Student: The target is a 4-phosphopantetheinyl transferase family protein from Flavobacterium sp.: MIGNDIVDLNIAKTQSNWKRRGYLDKIFTENEQSLIFESENPETKVWNLWSRKEAAYKIFNRSTKIRVFNPKKFDCFDVSIQENKTIGKVILEDKIYFTKTIVNADYINSAAITDENQKYSNEIFNIELYNSFLKKKKIVKDQFGIPYIFDEKTLETKIISIAHHGSFCSYMSVM

The starting design is a 79-residue minibinder: MSEKMSEEEIWSLYYSNSSLQFLFAAFLALVDDDEDDEEDEEVFKEFAKLFQKYFSSGMSVDEVVDALFEEFEELEENQ

This is the structural model for those sequences.
């Protein structure tokens, strides 16, 4: 199973006020809040952690069909931190989601998988290029609105995950 | 002209849009009577009704997000 999220950092500055009273306490665990406070760039850390929770939530939703997302239950842990990349885990009760998060000045993108050895592609597009890319794909949705690619010649389905925010889109597919 | 989205269309947009995902988390924090998610269908339906109310007035998705964050903040201040 795969899931993803992308955050346009320029839009996030103007659309979300994560500093509002009580939002950190309702969204993030005490450990996650410590990671945010200790970060050289707390806002970037907020969106790093948030995008991981959303990526994992997409997997959770796809498997359980539960629509309500309680972000505090999706507890994020760092495994390896590099300047532009974080390898991590998201823990929901007894489930583990393995995450890779890419950070730059313009966006933060998280990819989540349930099998640590799952091979996948993850492509990030500006919205203009993404629209052209999508027109070449035969994307369909199941009865729950979950997207997949159906190859009419092989009658096979391919699991995908799509996220977009502001000027950016992330397209993830199993290999 | 007023735009109308079905609940399923709002869900599909929510599923792939991180601003809407964060907005729904803020909504959940306002209306959560209890830590159980057993009422997920009704909570999302209420959110979808709020979204549609603003969207049908001719707002873009980004404008709806901004308006609902402001409304949620006002509700918190009155609690």
């Amino acid at each position: 199973m795969i899931g993803n999220d992308i955050v346009d950092l320029n839009i996030a500055k103007t659309q979300s006020n994560w500093k509002r009273r009580g939002y950190l306490d309702k969204i993030f665990t005490e450990n996650e809040q410590s990671l945010i406070f200790e970060s050289e760039n707390p806002e970037t850390k907020v969106w790093n952690l948030w995008s991981r929770k959303e990526a994992a939530y997409k997997i959770f939703n796809r498997s359980t069909k539960i629509r309500v997302f309680n972000p505090k239950k999706f507890d994020c842990f760092d495994v390896s931190i590099q300047e532009n990349k974080t390898i991590g885990k998201v823990i929901l009760e007894d489930k583990i989601y393995f995450t890779k998060t890419i950070v730059n000045a313009d966006y933060i993108n998280s990819a989540a998988i349930t099998d640590e050895n799952q091979k996948y592609s993850n492509e990030i597009f500006n919205i203009e290029l993404y629209n052209s890319f999508l027109k070449k794909k035969k994307i369909v949705k199941d009865q729950f609105g979950i997207p997949y690619i159906f190859d009419e010649k092989t009658l096979e389905t391919k699991i995908i995950s799509i996220a977009h925010h502001g000027s950016f889109c992330s397209y993830m597919s199993v290999m | 002209m007023s735009e109308k989205m079905s609940e399923e269309e709002i869900w599909s947009l929510y599923y792939s849009n991180s601003s809407l995902q964060f907005l729904f988390a803020a909504f959940l924090a306002l209306v959560d009577d209890d830590e159980d998610d057993e009422e997920d269908e009704e909570v999302f339906k209420e959110f979808a009704k709020l979204f549609q109310k603003y969207f049908s007035s001719g707002m873009s998705v980004d404008e709806v997000v901004d308006a609902l964050f402001e409304e949620f903040e006002e509700l918190e201040e009155n609690q």

How does it sit?

Tutor: Every structure and outcome here is computed, with nothing taken from binding measurements. The binder's second helix lays Phe22 against target Ser16, Ile27, Trp47 and Trp50. Its first and third helices meet target Arg67, while its fourth reaches target Gln15 and Arg20.

Student: What does the binder replacement Ser18Thr do?

Tutor: Predicted affinity rises, and it is kept. This second-helix serine hydrogen-bonds to the backbone of target Ile6, whereas threonine, in a shifted pose, rests against target Trp47 and Trp50. Its extra methyl group probably suits those aromatic rings.

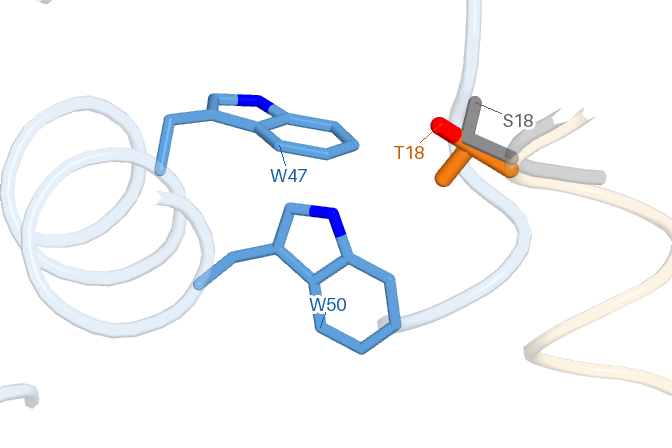
Ser18Thr beside target Trp47 and Trp50, with the old side chain gray, the new one orange and target residues blue. Only one of the repeated predictions is pictured each time, with dashes for its possible hydrogen bonds; the text counts only contacts that most of the models share.

Student: And Ser19His, next door?

Tutor: It is predicted to weaken binding, so serine stays. A hydrogen bond to target Asn17 gives way to contacts with target Gln15, and binder Phe22 loses target Asn17 and Trp18. The larger ring may disturb the neighboring packing.

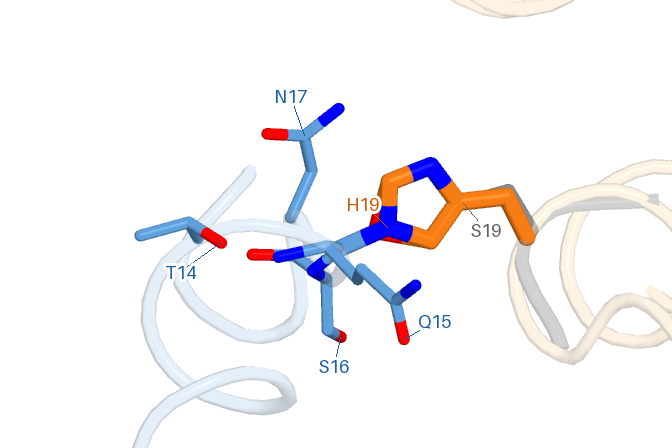
Ser19His with target Gln15 and Asn17.

Student: What about Tyr15Arg in the first helix?

Tutor: This replacement is predicted to strengthen binding and carries forward. Tyrosine lies against target Arg67, while arginine finds no consistent partner in this round, so the contacts don't explain the gain.

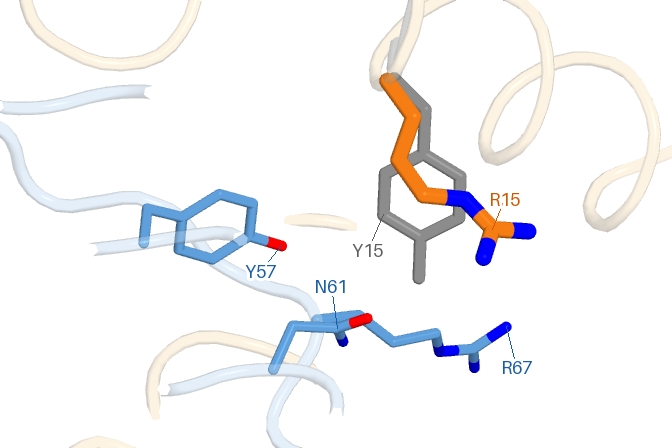
Tyr15Arg near target Tyr57, Asn61 and Arg67.

Student: How does Leu28Tyr fare in the second helix?

Tutor: Predicted affinity falls, and leucine remains. Leucine touches target Asn70; tyrosine meets target Lys26 and Pro71, with the binder sitting differently. Perhaps the previous arrangement cannot accommodate the ring.

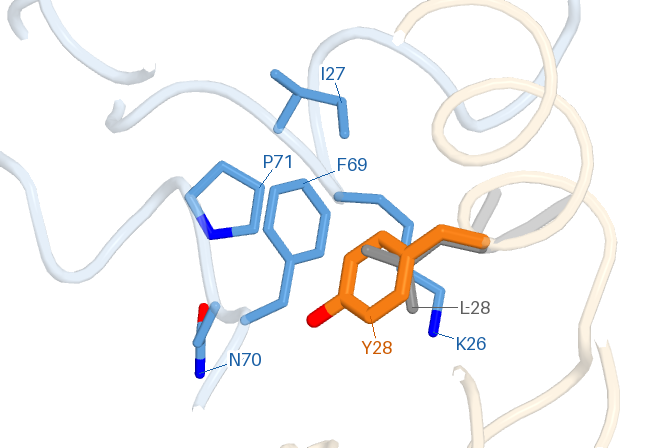
Leu28Tyr with target Lys26, Asn70 and Pro71.

Student: The next round combines Phe24Ile, Phe69Asp and Glu73Asp. What happens?

Tutor: Predicted affinity falls sharply, and the set is dropped. In the second helix, Ile24 loses phenylalanine's contact with target Val68. In the fourth, binder Phe69 lies against target Asn17, Arg20 and Tyr23, whereas aspartate only grazes target Gln15 and Arg20. Binder position 73 keeps its salt bridge to target Arg20 as the pose shifts. Lost aromatic packing is a plausible cause, but no single replacement can be blamed.

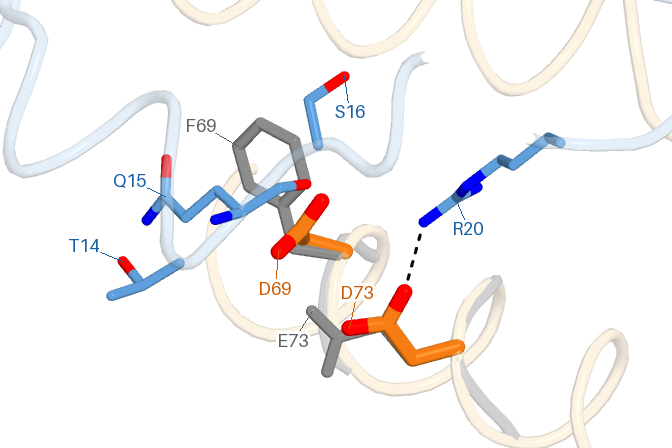
Phe69Asp and Glu73Asp near target Gln15 and Arg20.

Student: What does Ser12Glu do in the first helix?

Tutor: It is predicted to weaken binding greatly and is discarded. Serine has no stable contact, and glutamate gains a salt bridge to target Lys141. However, the binder moves, separating its Trp11 from target Val68 and its Ser19 from target Asn17. Those losses may outweigh the new contacts.

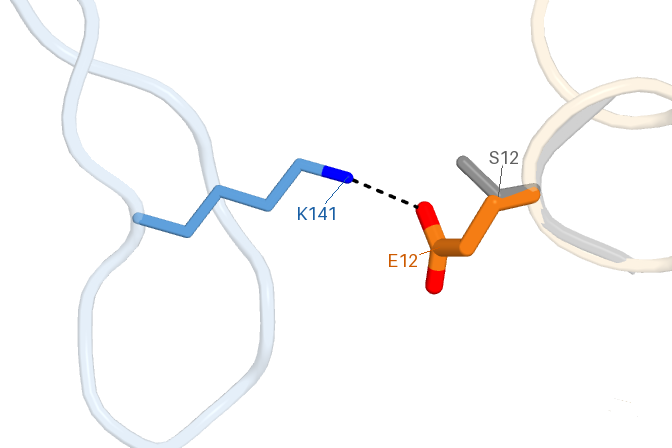
Ser12Glu with target Lys141.

Student: And Glu73Asp by itself?

Tutor: Predicted affinity rises, so it joins the best design so far. Both acids form a salt bridge with target Arg20. The shorter one may hold it with less loss of flexibility, though the contacts don't establish that. This suggests the earlier triple suffers from one or both phenylalanine replacements.

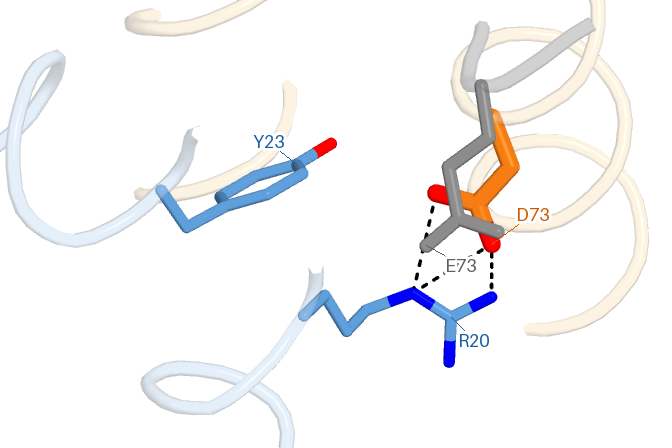
Glu73Asp beside target Arg20 and Tyr23.

Student: What about Val61Glu, also in the fourth helix?

Tutor: There is a large fall in predicted affinity, and valine stays. It has no regular target partner, and glutamate merely brushes target His164. The pose shifts, breaking the salt bridge from binder Asp37 to target Lys73. Valine might support the binder's own fold in a way a charged residue cannot.

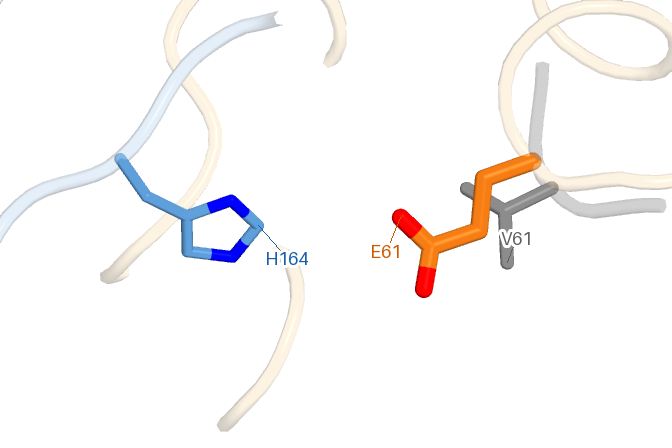
Val61Glu near target His164.

Student: How does Ser19Gly turn out?

Tutor: Predicted affinity falls steeply, so serine is retained. In the best design so far, it hydrogen-bonds to target Gln15 and Asn17; glycine has no hydroxyl and hardly reaches that glutamine. Histidine and glycine both lose the bond to target Asn17, suggesting that a small polar side chain fits here.

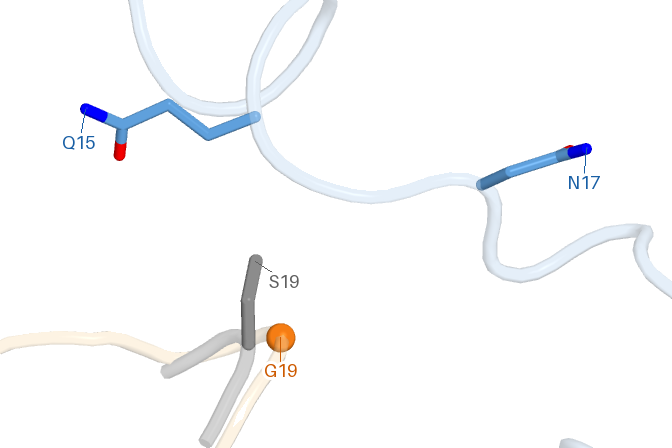
Ser19Gly with target Gln15 and Asn17.

Student: And Ser12Glu, Asn17Ser and Leu28Met together?

Tutor: They are predicted to weaken binding considerably, and none is kept from this round. Glu12 again pairs with target Lys141 in a shifted pose. Binder loop position 17 has no lasting contact either way, and position 28 trades faint contacts with target Val68 and Asn70 for one with target Phe69. Ser12Glu is a suspect, given its result alone, but its share is not isolated.

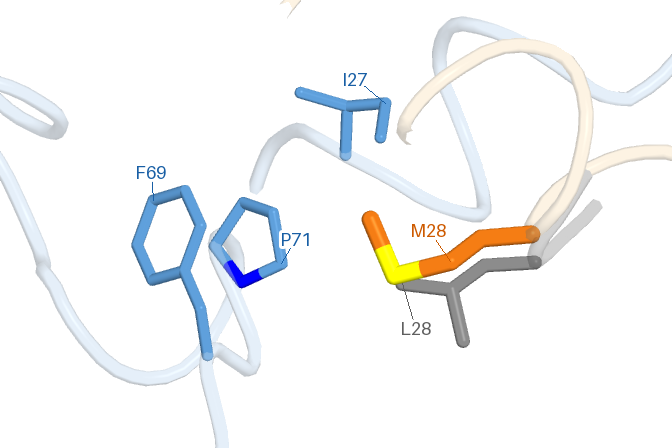
Leu28Met near target Ile27, Phe69 and Pro71.

Student: What comes of combining Ser16Glu, Asn17Ser and Phe22Met?

Tutor: Predicted affinity rises, and all three carry forward. Binder positions 16 and 17 lack consistent target contacts before and after. Met22 keeps phenylalanine's contacts with target Asn17, Trp18, Ile27, Trp47 and Trp50, losing only Tyr23. A flexible hydrophobic chain may fit well among these rings, but the credit belongs to the group.

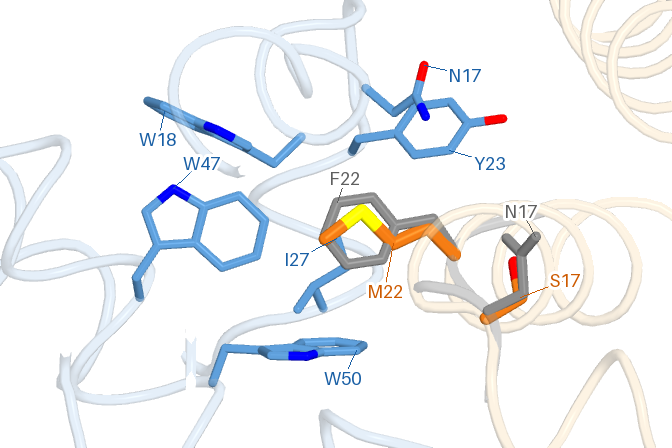
Phe22Met and Asn17Ser with target Trp18, Tyr23, Ile27, Trp47 and Trp50.

Student: What about Ala25Gly, further along the second helix?

Tutor: It is predicted to weaken binding substantially, so alanine remains. Alanine sits against target Pro71, while glycine only skims target Tyr23, Ile27 and Trp50. The pose shifts, and binder Thr18 loses target Trp47. Removing the methyl group probably costs both packing and helix stability.

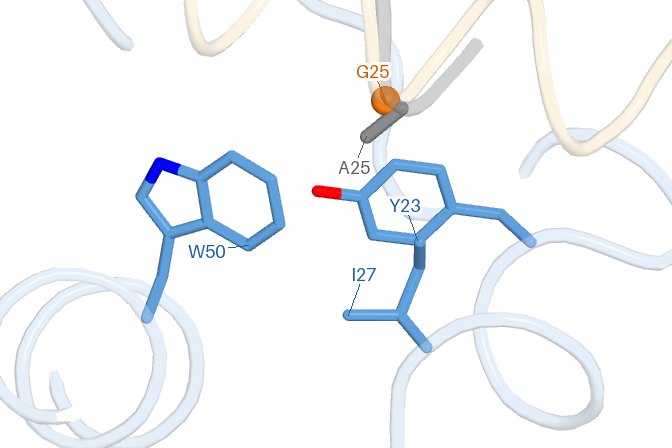
Ala25Gly near target Tyr23, Ile27 and Trp50.

Student: And Val31Ala in the same helix?

Tutor: Predicted affinity falls a long way, and valine is kept. It makes no persistent target contact, and alanine scarcely meets target Lys26, yet the binder adopts a different pose. Direct contacts don't explain the loss; valine may help maintain the binder's shape.

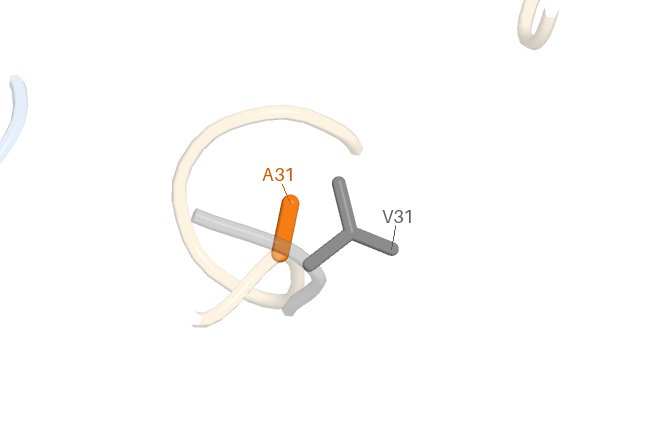
Val31Ala, with no target residue close enough to draw.

Student: How does Asp40Ile do in the third helix?

Tutor: This replacement is predicted to weaken binding and is left out. Isoleucine keeps aspartate's contact with target Val68 and adds target Asn70, but the binder sits differently. The extra packing apparently fails to repay the rearrangement or the lost charge.

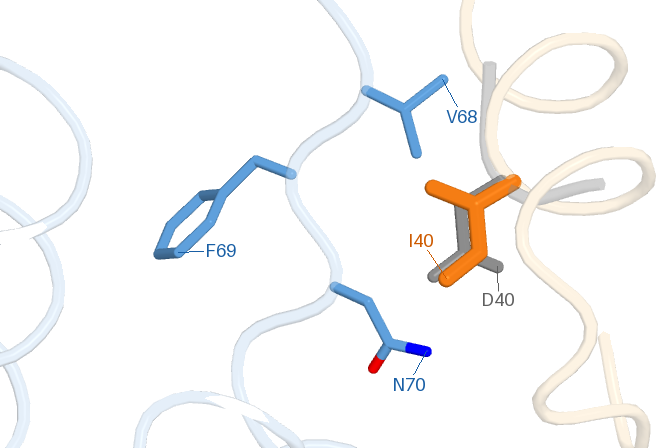
Asp40Ile beside target Val68, Phe69 and Asn70.

Student: What about Glu35Ser in the preceding loop?

Tutor: Predicted affinity is essentially unchanged, so glutamate stays. A glancing contact with target Lys73 becomes a hydrogen bond from the serine's backbone, and binder Asp40 gains a salt bridge to that lysine. Such polar contacts may gain little because water competes for them.

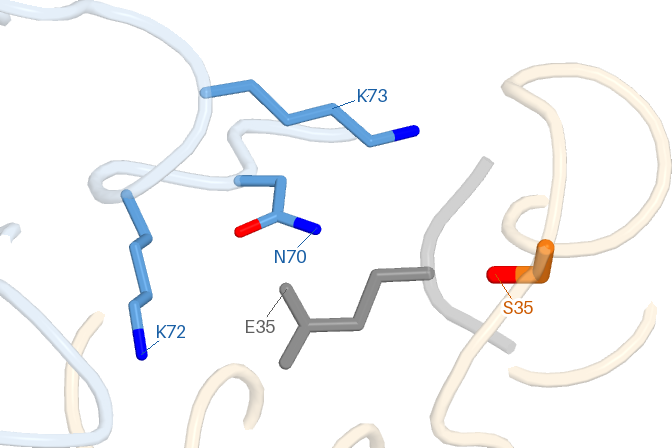
Glu35Ser near target Asn70, Lys72 and Lys73.

Student: What does Ser12Glu do on the best design so far?

Tutor: Again predicted affinity falls sharply, and serine stays. Neither residue holds a target contact this time, but the pose shifts, binder Ser19 loses target Asn17, and binder Met22 loses target Asn17 and Trp18. Glutamate here seems to unsettle the interface whether or not it forms a salt bridge.

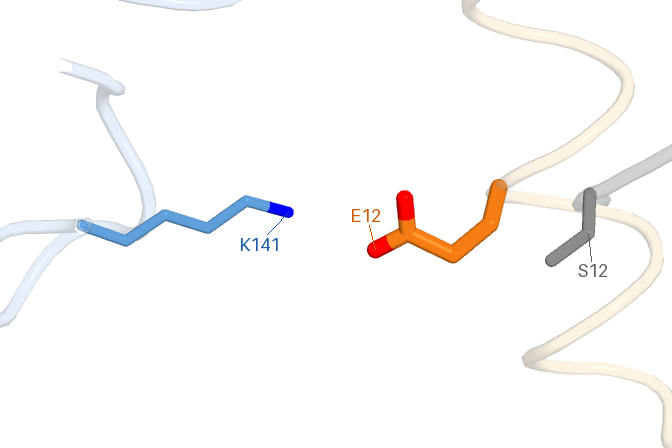
Ser12Glu and target Lys141.

Student: Which design is best overall?

Tutor: The one carrying Tyr15Arg, Ser16Glu, Asn17Ser, Ser18Thr, Phe22Met and Glu73Asp: MSEKMSEEEIWSLYRESTSLQMLFAAFLALVDDDEDDEEDEEVFKEFAKLFQKYFSSGMSVDEVVDALFEEFDELEENQ

Its predicted affinity is far above that of the start, and its interface is modelled with confidence. In this complex, binder Arg15 does hydrogen-bond to target Asn61, although it also lies near the like charge of target Arg62.

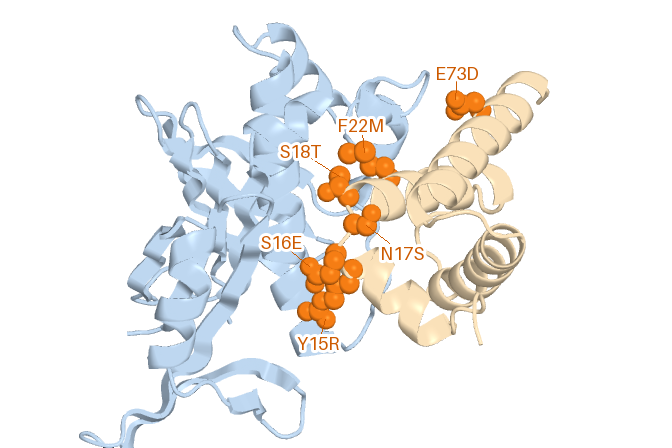
The final complex, with the target pale blue, the binder pale orange and side chains that differ from the start as orange spheres.

Student: So what does this target want from a binder?

Tutor: The predictions favor a second helix fitted closely to the target's aromatic patch, with compact Thr18 and hydrophobic Met22 against target Trp47 and Trp50. Beside them, small polar Ser19 bonds to target Asn17, and Ala25 offers a methyl group to target Pro71.

Around that center, they favor aromatic packing, with binder Trp11 and Phe24 on target Val68 and binder Phe69 on target Tyr23. Acids complement the target's basic residues: binder Glu70 and the shorter Asp73 pair with target Arg20, Glu76 with target Lys26, and Glu8 with target Arg67.

On the binder, the predictions argue against glycine at 19 or 25, histidine at 19, tyrosine at 28, isoleucine at 40 and glutamate at 12. They also favor keeping Val31 and Val61, although neither grips the target. A new contact seems to be worth little if the central ones are lost along the way.